# A nanobody against a nitroreductase domain-containing protein

Target, a nitroreductase domain-containing protein: MSIAEATSPRTADTSTPLMPTLAERWSPRAFDGDAVIDETKLTAALEAARWSPSANNSQPWRFIVARRGSAAFEAIAAQLVGFNQLWAGAASVLVAAVAETADAEGKEHPWATYDVGQAVAHLIVQAHYDGLHTHQMGGFDAAGLSAAFDLEKRFLPVSVTAIGTLGDAGTLPEALRERELAPRTRNTLDSLLLANG

Starting nanobody, numbered sequentially along the chain: QVQLQESGGGLVQAGSSLRLACAATGSTSSIREIGWYRQAPGKQRGMVAIILSDGTIFYADSVKGRFTISRDNAKNTVYLQMNSLKPEDTATYYCHALLPERVNGYPVSASYWGQGTQVTVSS

Predicted complex (target, then binder):
């Protein structure tokens, strides 16, 4: 019995049907630490990010893609903080998403982090469509990550996304296991609408 | 913005105990997570013990049962009680706090580190 079957009932509870990928995507912390990334699926996820919209087509996203076992993976993992250090090492891949806040000539990209957030969202949707799972994290030392990869000051690390195959929640510490298995909830749609004209 | 000041490190023999303290000042009510990391020479900095704002505590497997993290909210101080110390526990111990901030207008989770306190455990 695989963990994938145990997480199948995590379909979003919605008032109207969604496309299956959007209804089913969630952010697990338990990954199969032995699973090797399917390179075709990883490429598809990155292509989904690449084709995201951006302000003036500025494409202000940059990615550091690190496979478990590589020096880059260890460098990103070392910058994770808090409880992210307890689980993220089991992912097949860590992707650091970096915003180009200004181009090489110094022209500012004021929408850069917004655009990067969209690109990562597209990456996540495509990864799940292909049977992968992802978890996007803000719990990392951004200054440390910039130093580890010698990033120019115009680059701002935005997030780290774990990508891999769903694993057994039993491998997580108890407090994280409870969170892994907890029902998914959302505020009501009405509460999110500041106007509905 | 927070400032973190560690104290309590030292040189001790294996089997001994030490108690580290981390005093936090500044925007301490915004802290979402606070705890201890350690770095031995040639190794990367790794989590030892943390407390989340909801009181949930996590330990690294290597210290479970020997180390205890606690918090005194009145003093804004986090303690690490280290019992049954081993030579493998030798490291610089850092206090770390995570809290929301803005960098150039962009919201981020900001990391703050103390200066570190050395713990050396001789056999």

All structures and binding effects described here were predicted by computation, and none was measured in the laboratory.

## CDR3 along target Thr113 and Leu156

In round 1, the nanobody mutation Tyr106His increased predicted affinity. Tyrosine at this CDR3 position had rested against target Thr101, Thr113 and Leu156. Histidine kept those contacts and added target Pro110, suggesting that a compact, polar ring suited this partly polar patch. The variant became the parent sequence, the best design so far and the base for further mutations.

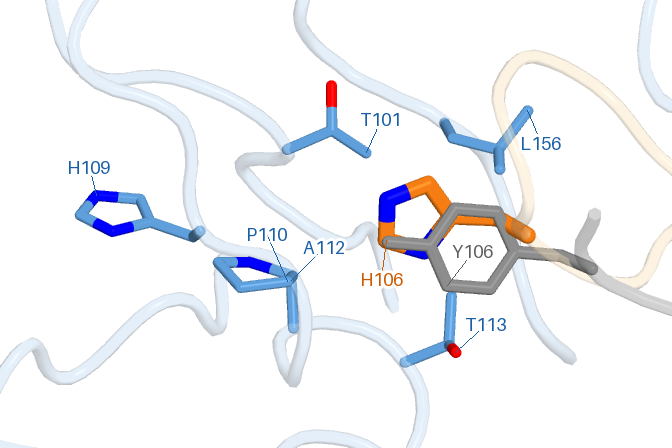
Tyr106His near target Thr101, Pro110, Thr113 and Leu156, with the old side chain gray, the new one orange and target residues blue. The close-ups each come from a single predicted structure, whose polar contacts are dashed; only those that persist from model to model count as bonds in the text.

Round 2 combined Val103Arg and Val108Tyr, and the result was expected to be a stronger binder. Val103 had lacked a consistent partner, whereas the long arginine reached the backbone of target Lys153 and Phe155 and formed hydrogen bonds. Tyr108 lay against target Leu156, as valine had. The new bonds offered a plausible explanation, although neither mutation was tested alone. Both were carried forward.

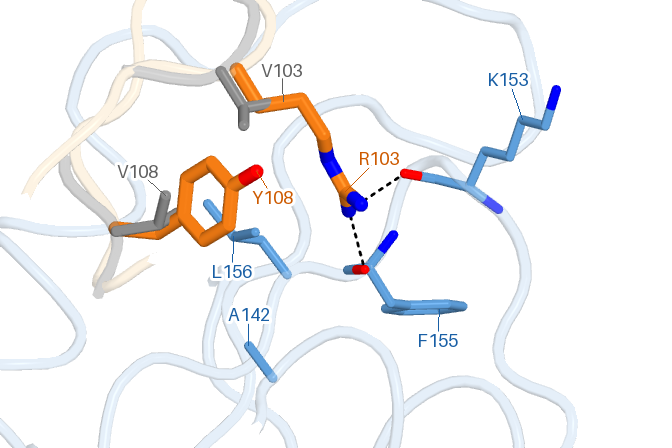
Val103Arg and Val108Tyr with target Ala142, Lys153, Phe155 and Leu156.

Leu98Ser and Ser111Pro, paired in round 3, were predicted to diminish binding sharply. The small, polar Ser98 only grazed target Val81, which leucine had covered, while Pro111 stayed against target Asp141. The nanobody changed position, and its Arg103 lost both backbone bonds. Reduced hydrophobic contact or a proline-constrained backbone could have been responsible, and both mutations were dropped.

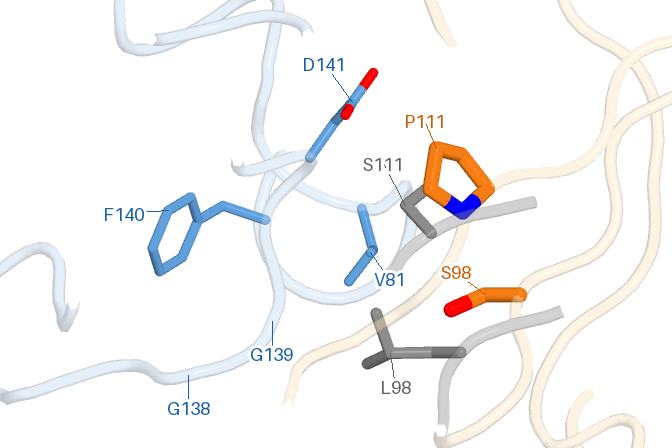
Leu98Ser and Ser111Pro with target Val81, Gly139, Phe140 and Asp141.

Round 4 introduced Thr56Ala and the reversion His106Tyr, and predicted affinity decreased. Position 56 in CDR2 only brushed target Arg179 with either side chain. Tyr106 retained histidine's neighbors and even bonded to the backbone of target His109, but nanobody Tyr108 lost target Leu156. Together with round 1, this suggested a preference for histidine, and the parent sequence stood.

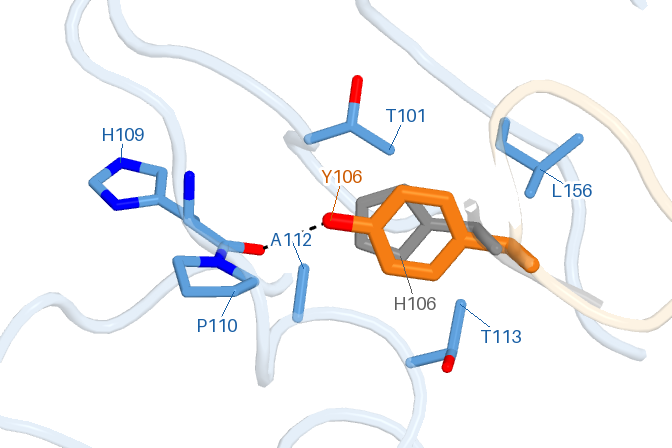
His106Tyr among target Thr101, His109, Pro110, Thr113 and Leu156.

## CDR3 over target Val81

With Leu98Phe in round 5, predicted affinity was essentially unchanged. The larger ring kept leucine's contact with target Val81 and extended to Gly139. Nanobody His106 gained a hydrogen bond to target Thr113, and Tyr108 gained one to the backbone of target Ala143, but Arg103 lost its backbone bonds. Gains and losses may have canceled, and the mutation was not retained.

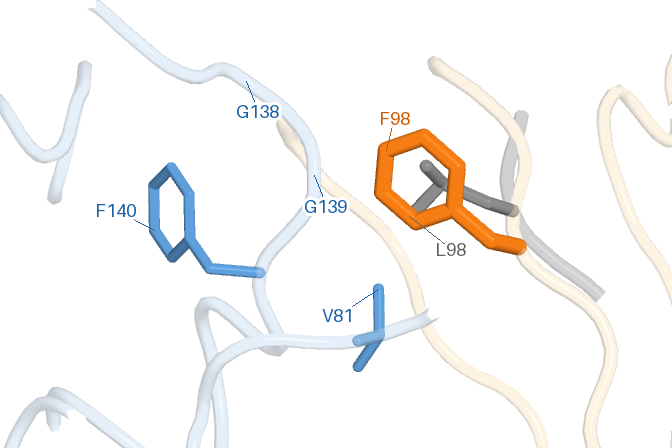
Leu98Phe beside target Val81, Gly138, Gly139 and Phe140.

Round 6 joined Leu98Phe to Pro107Val, giving what was expected to be a weaker binder. Phe98 made the same contacts as in round 5. Pro107 had lightly touched target Thr113 and Leu156, and valine grazed only the latter. Since Leu98Phe alone had been neutral, the comparison implicated Pro107Val, perhaps because proline's rigidity had helped shape the loop. The pair was discarded.

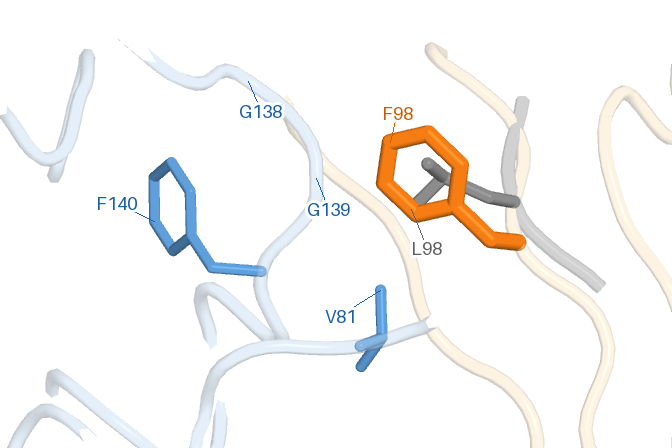
Leu98Phe with target Val81, Gly139 and Phe140.

## CDR2 at target Phe83 and CDR3 at Thr113

Phe58Ile, in round 7, was predicted to leave binding about the same. The CDR2 phenylalanine had spanned target Phe83, Ala175 and Arg179, whereas isoleucine reached only Phe83. Nanobody Leu52 also came into contact with Phe83, so aliphatic side chains apparently could serve this hydrophobic spot. The parent sequence kept Phe58.

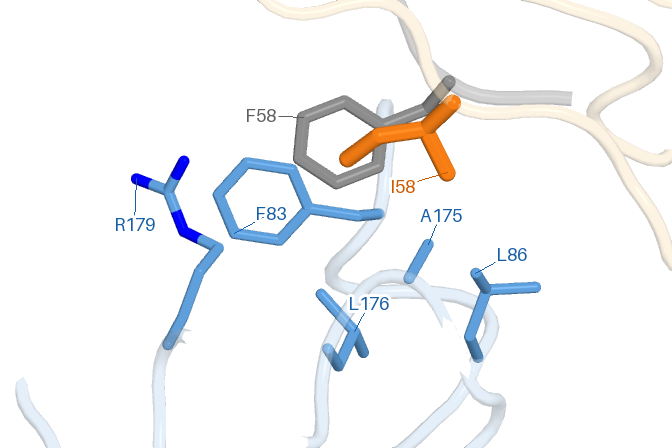
Phe58Ile near target Phe83, Ala175 and Arg179.

Predicted affinity decreased steeply in round 8, with Phe58Met and His106Ser. Met58 remained on target Phe83 and exchanged Ala175 and Arg179 for Pro173 and Leu176. Ser106 held none of histidine's contacts. The nanobody settled differently, with its Arg103 and Tyr108 losing their hold on the target. Serine was probably too short to anchor CDR3, though its effect was not isolated. Neither mutation was kept.

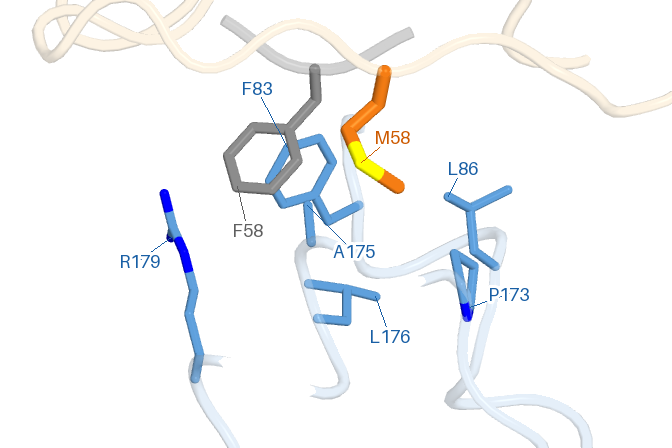
Phe58Met among target Phe83, Pro173, Ala175, Leu176 and Arg179.

Round 9 tested His106Thr alone, and the variant was expected to be a much weaker binder. Where histidine had bridged a patch of target residues, threonine merely skimmed Thr113. Nanobody Arg103 also lost its bond to target Phe155, and Tyr108 left target Leu156. This suggested that the ring supported neighboring CDR3 contacts as well as its own, and His106 stayed.

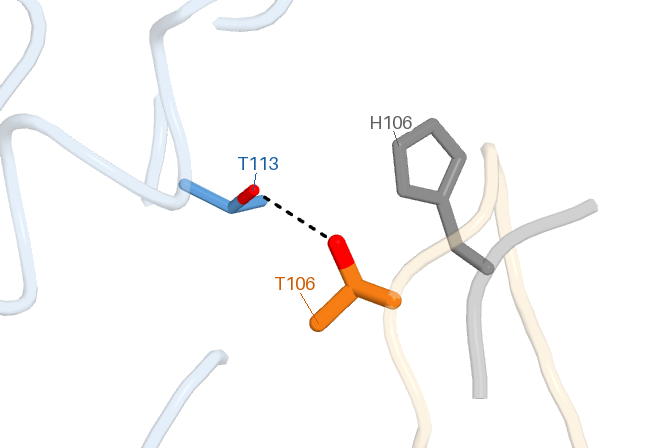
His106Thr beside target Thr113, with the old binder laid onto the new pose.

## CDR3 along target residues 138 to 142

Round 10 brought Leu98Thr and Ser111Arg, which were predicted to diminish binding greatly. Leu98 had rested on target Val81 and Ser111 on target Asp141, but the variant could not be placed reliably, so its contacts could not explain the result. An arginine near an aspartate might have looked attractive on charge alone, yet this pair was rejected.

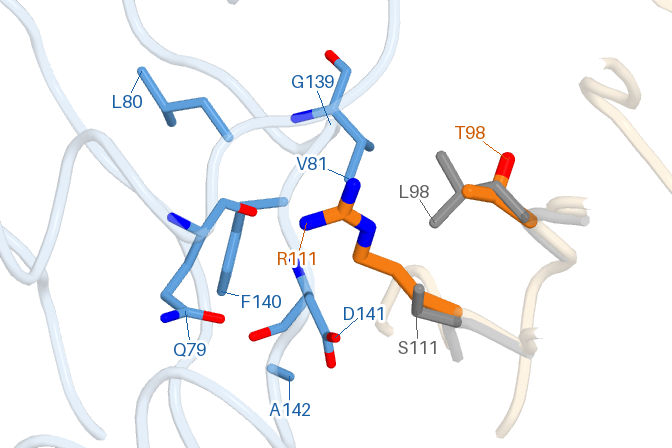
Ser111Arg and Leu98Thr near target Val81, Phe140 and Asp141, with the variant laid onto the earlier design's pose.

In round 11, Leu98Phe with Ser109Met was predicted to boost binding. Phe98 now covered target Phe140 as well as Val81 and Gly139, while Met109 only brushed target Phe140 and Ala142. Nanobody Asn104 gained a hydrogen bond to target Thr101, and framework Lys64 formed a salt bridge with target Glu174. Because Leu98Phe alone had been neutral, methionine appeared to tip the balance, possibly by helping to seat the loop. Both mutations entered the parent sequence.

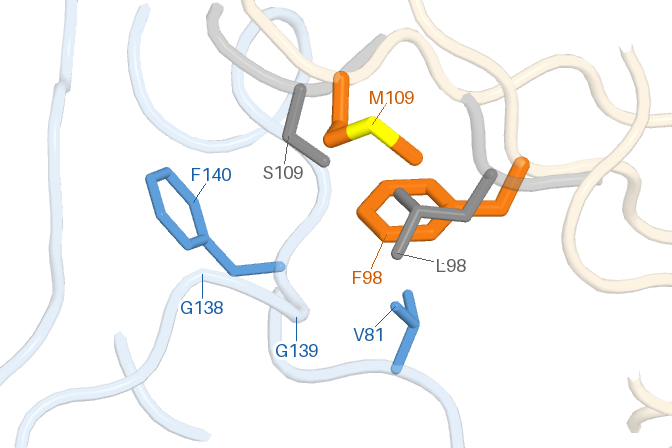
Leu98Phe and Ser109Met by target Val81, Gly138, Gly139 and Phe140.

Phe58Ile and the reversion Met109Ser followed in round 12, with a large decrease in predicted affinity. Ile58 again reached only target Phe83. Ser109 formed hydrogen bonds with the backbone of target Gly138 and Ala142, but nanobody Phe98 lost target Phe140 and Tyr37 lost target Val81. The earlier tolerance of Phe58Ile cast suspicion on the loss of methionine, although the background had since changed. The parent sequence was unaltered.

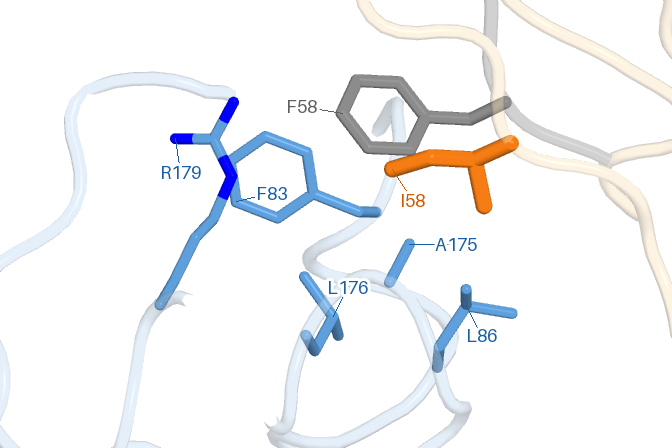
Phe58Ile with target Phe83, Leu86, Ala175 and Arg179.

## The Thr113 patch and the Arg179 edge

Round 13 paired His96Phe with His106Asn, and the design was expected to be a far weaker binder. Phe96 touched target Val81, as histidine had. Asn106 gave up target Leu156 but added hydrogen bonds to the backbone of target His109, Ala112 and Thr113. In the nanobody framework, Tyr37, Gln44 and Met47 each lost a contact. Extra hydrogen bonds thus did not ensure a better prediction, and both mutations were set aside.

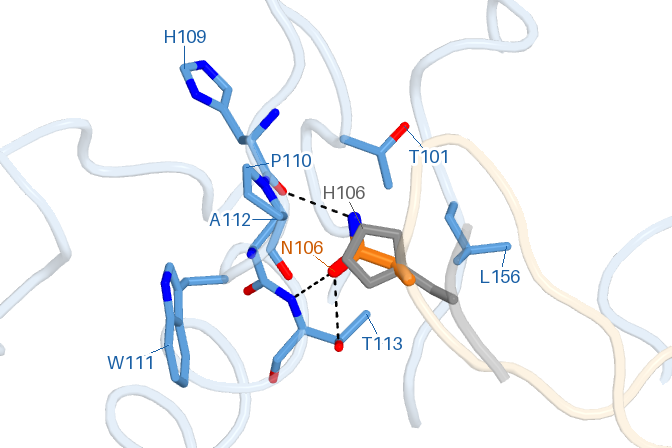
His106Asn among target His109, Pro110, Ala112, Thr113 and Leu156.

Thr56Glu and His106Trp were predicted to diminish binding severely in round 14. Glu56 turned a glancing contact with target Arg179 into a salt bridge, although nanobody Lys64 lost its own with target Glu174. Trp106 touched only target Thr113, without histidine's hydrogen bond to it. The double ring may have been too bulky for the site, and the pair was not adopted.

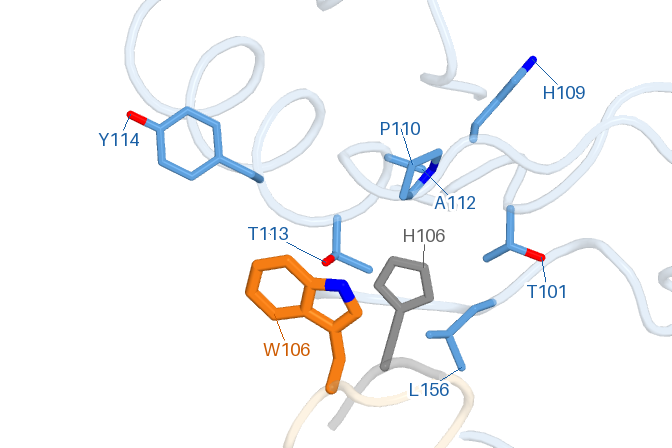
His106Trp near target Thr101, Pro110, Thr113 and Leu156.

For Phe58Asp with His106Thr, in round 15, predicted affinity again decreased greatly. Asp58 placed a charge against the hydrophobic target Phe83 and formed no salt bridge with nearby Arg179. Thr106 retained only target Leu156. Threonine had already fared badly alone, so the cost of aspartate remained uncertain. Neither was carried forward.

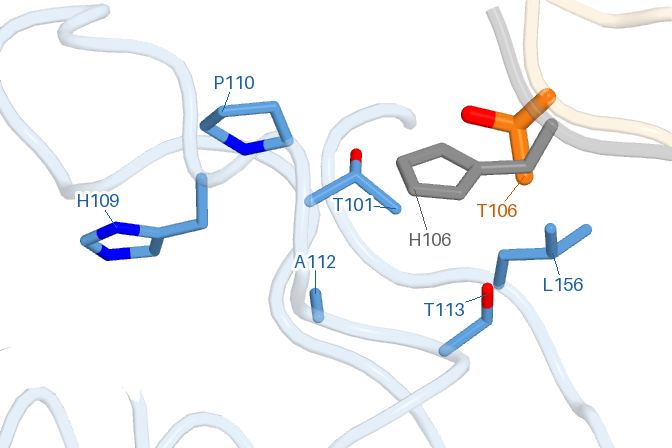
His106Thr with target Thr101, Pro110, Thr113 and Leu156.

## The CDR3 tip and the contacts around target Gly82

The round 16 variant, carrying Asn104Leu and Tyr108Arg, was expected to be a weaker binder. Asn104 had formed hydrogen bonds with target Thr101 and the backbone of Lys153, which leucine's nonpolar side chain could not replace. Arg108 kept target Leu156 but lost Ala142, and the nanobody moved on the target. Either change could have contributed, and both were dropped.

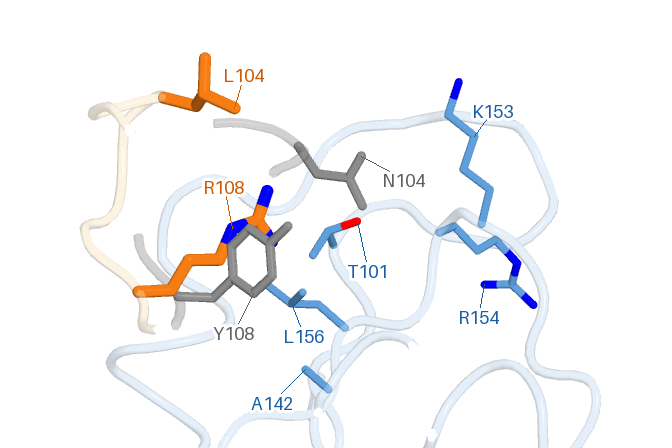
Tyr108Arg and Asn104Leu with target Thr101, Ala142, Lys153 and Leu156.

Ile50Val decreased predicted affinity in round 17. Both CDR2 side chains touched target Gly82, but with valine, framework Tyr37 lost contact with target Val81 and Gln85, and Gln44 lost its bond to the backbone of target Glu74. Isoleucine's extra carbon may have helped seat this face of the nanobody, and Ile50 was retained.

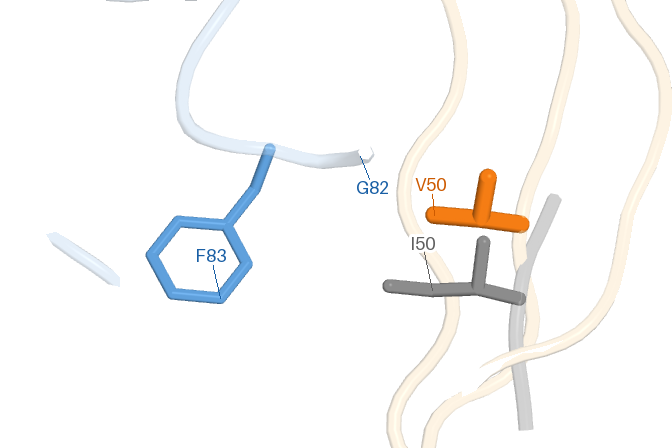
Ile50Val beside target Gly82 and Phe83.

## What the target wants from a binder

The best design came from round 11 and carried Leu98Phe, Val103Arg, Tyr106His, Val108Tyr and Ser109Met. It was expected to be a much stronger binder than the starting nanobody, and its interface was modelled with confidence.

Final sequence: QVQLQESGGGLVQAGSSLRLACAATGSTSSIREIGWYRQAPGKQRGMVAIILSDGTIFYADSVKGRFTISRDNAKNTVYLQMNSLKPEDTATYYCHAFLPERRNGHPYMASYWGQGTQVTVSS

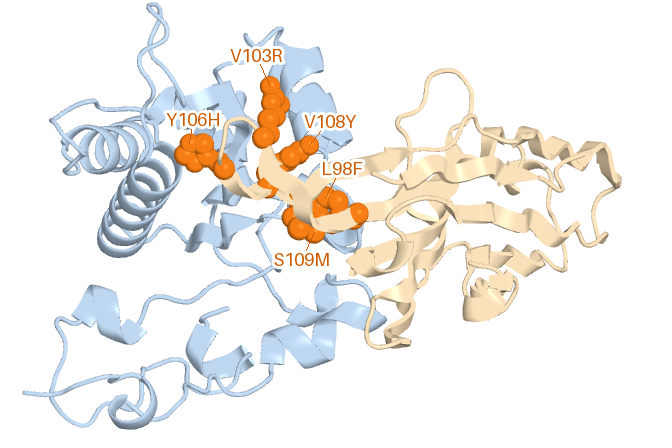
The whole final complex, with the target pale blue, the binder pale orange and side chains that differ from the start as orange spheres.

The predictions most clearly favored histidine at nanobody position 106, a compact ring that spanned target Thr101, Pro110, Thr113 and Leu156 and bonded to Thr113. Around it, they favored designs with hydrogen-bonding Arg103 and Asn104 facing the target backbone at Lys153 and Phe155, a rigid Pro107, and an aromatic Tyr108 against target Ala142 and Leu156.

Over target Val81, they favored a large hydrophobic residue at nanobody position 98, best as phenylalanine accompanied by Met109. In CDR2, they favored Ile50 against target Gly82 and a hydrophobic residue at 58 against target Phe83. Framework Tyr37, Gln44, Arg45 and Met47 held the target between Glu74 and Leu86, while Lys64 paired with target Glu174 and Trp113 bonded to target Asp141. These framework positions were never varied, so their preferences remained untested.

The predictions argued against shortening Ile50 or replacing His106, whether with smaller or bulkier residues. Designs with small polar residues at 98 also fared poorly, though always alongside a mutation at 111. New hydrogen bonds or salt bridges were no guarantee of higher predicted affinity when established contacts were lost with them.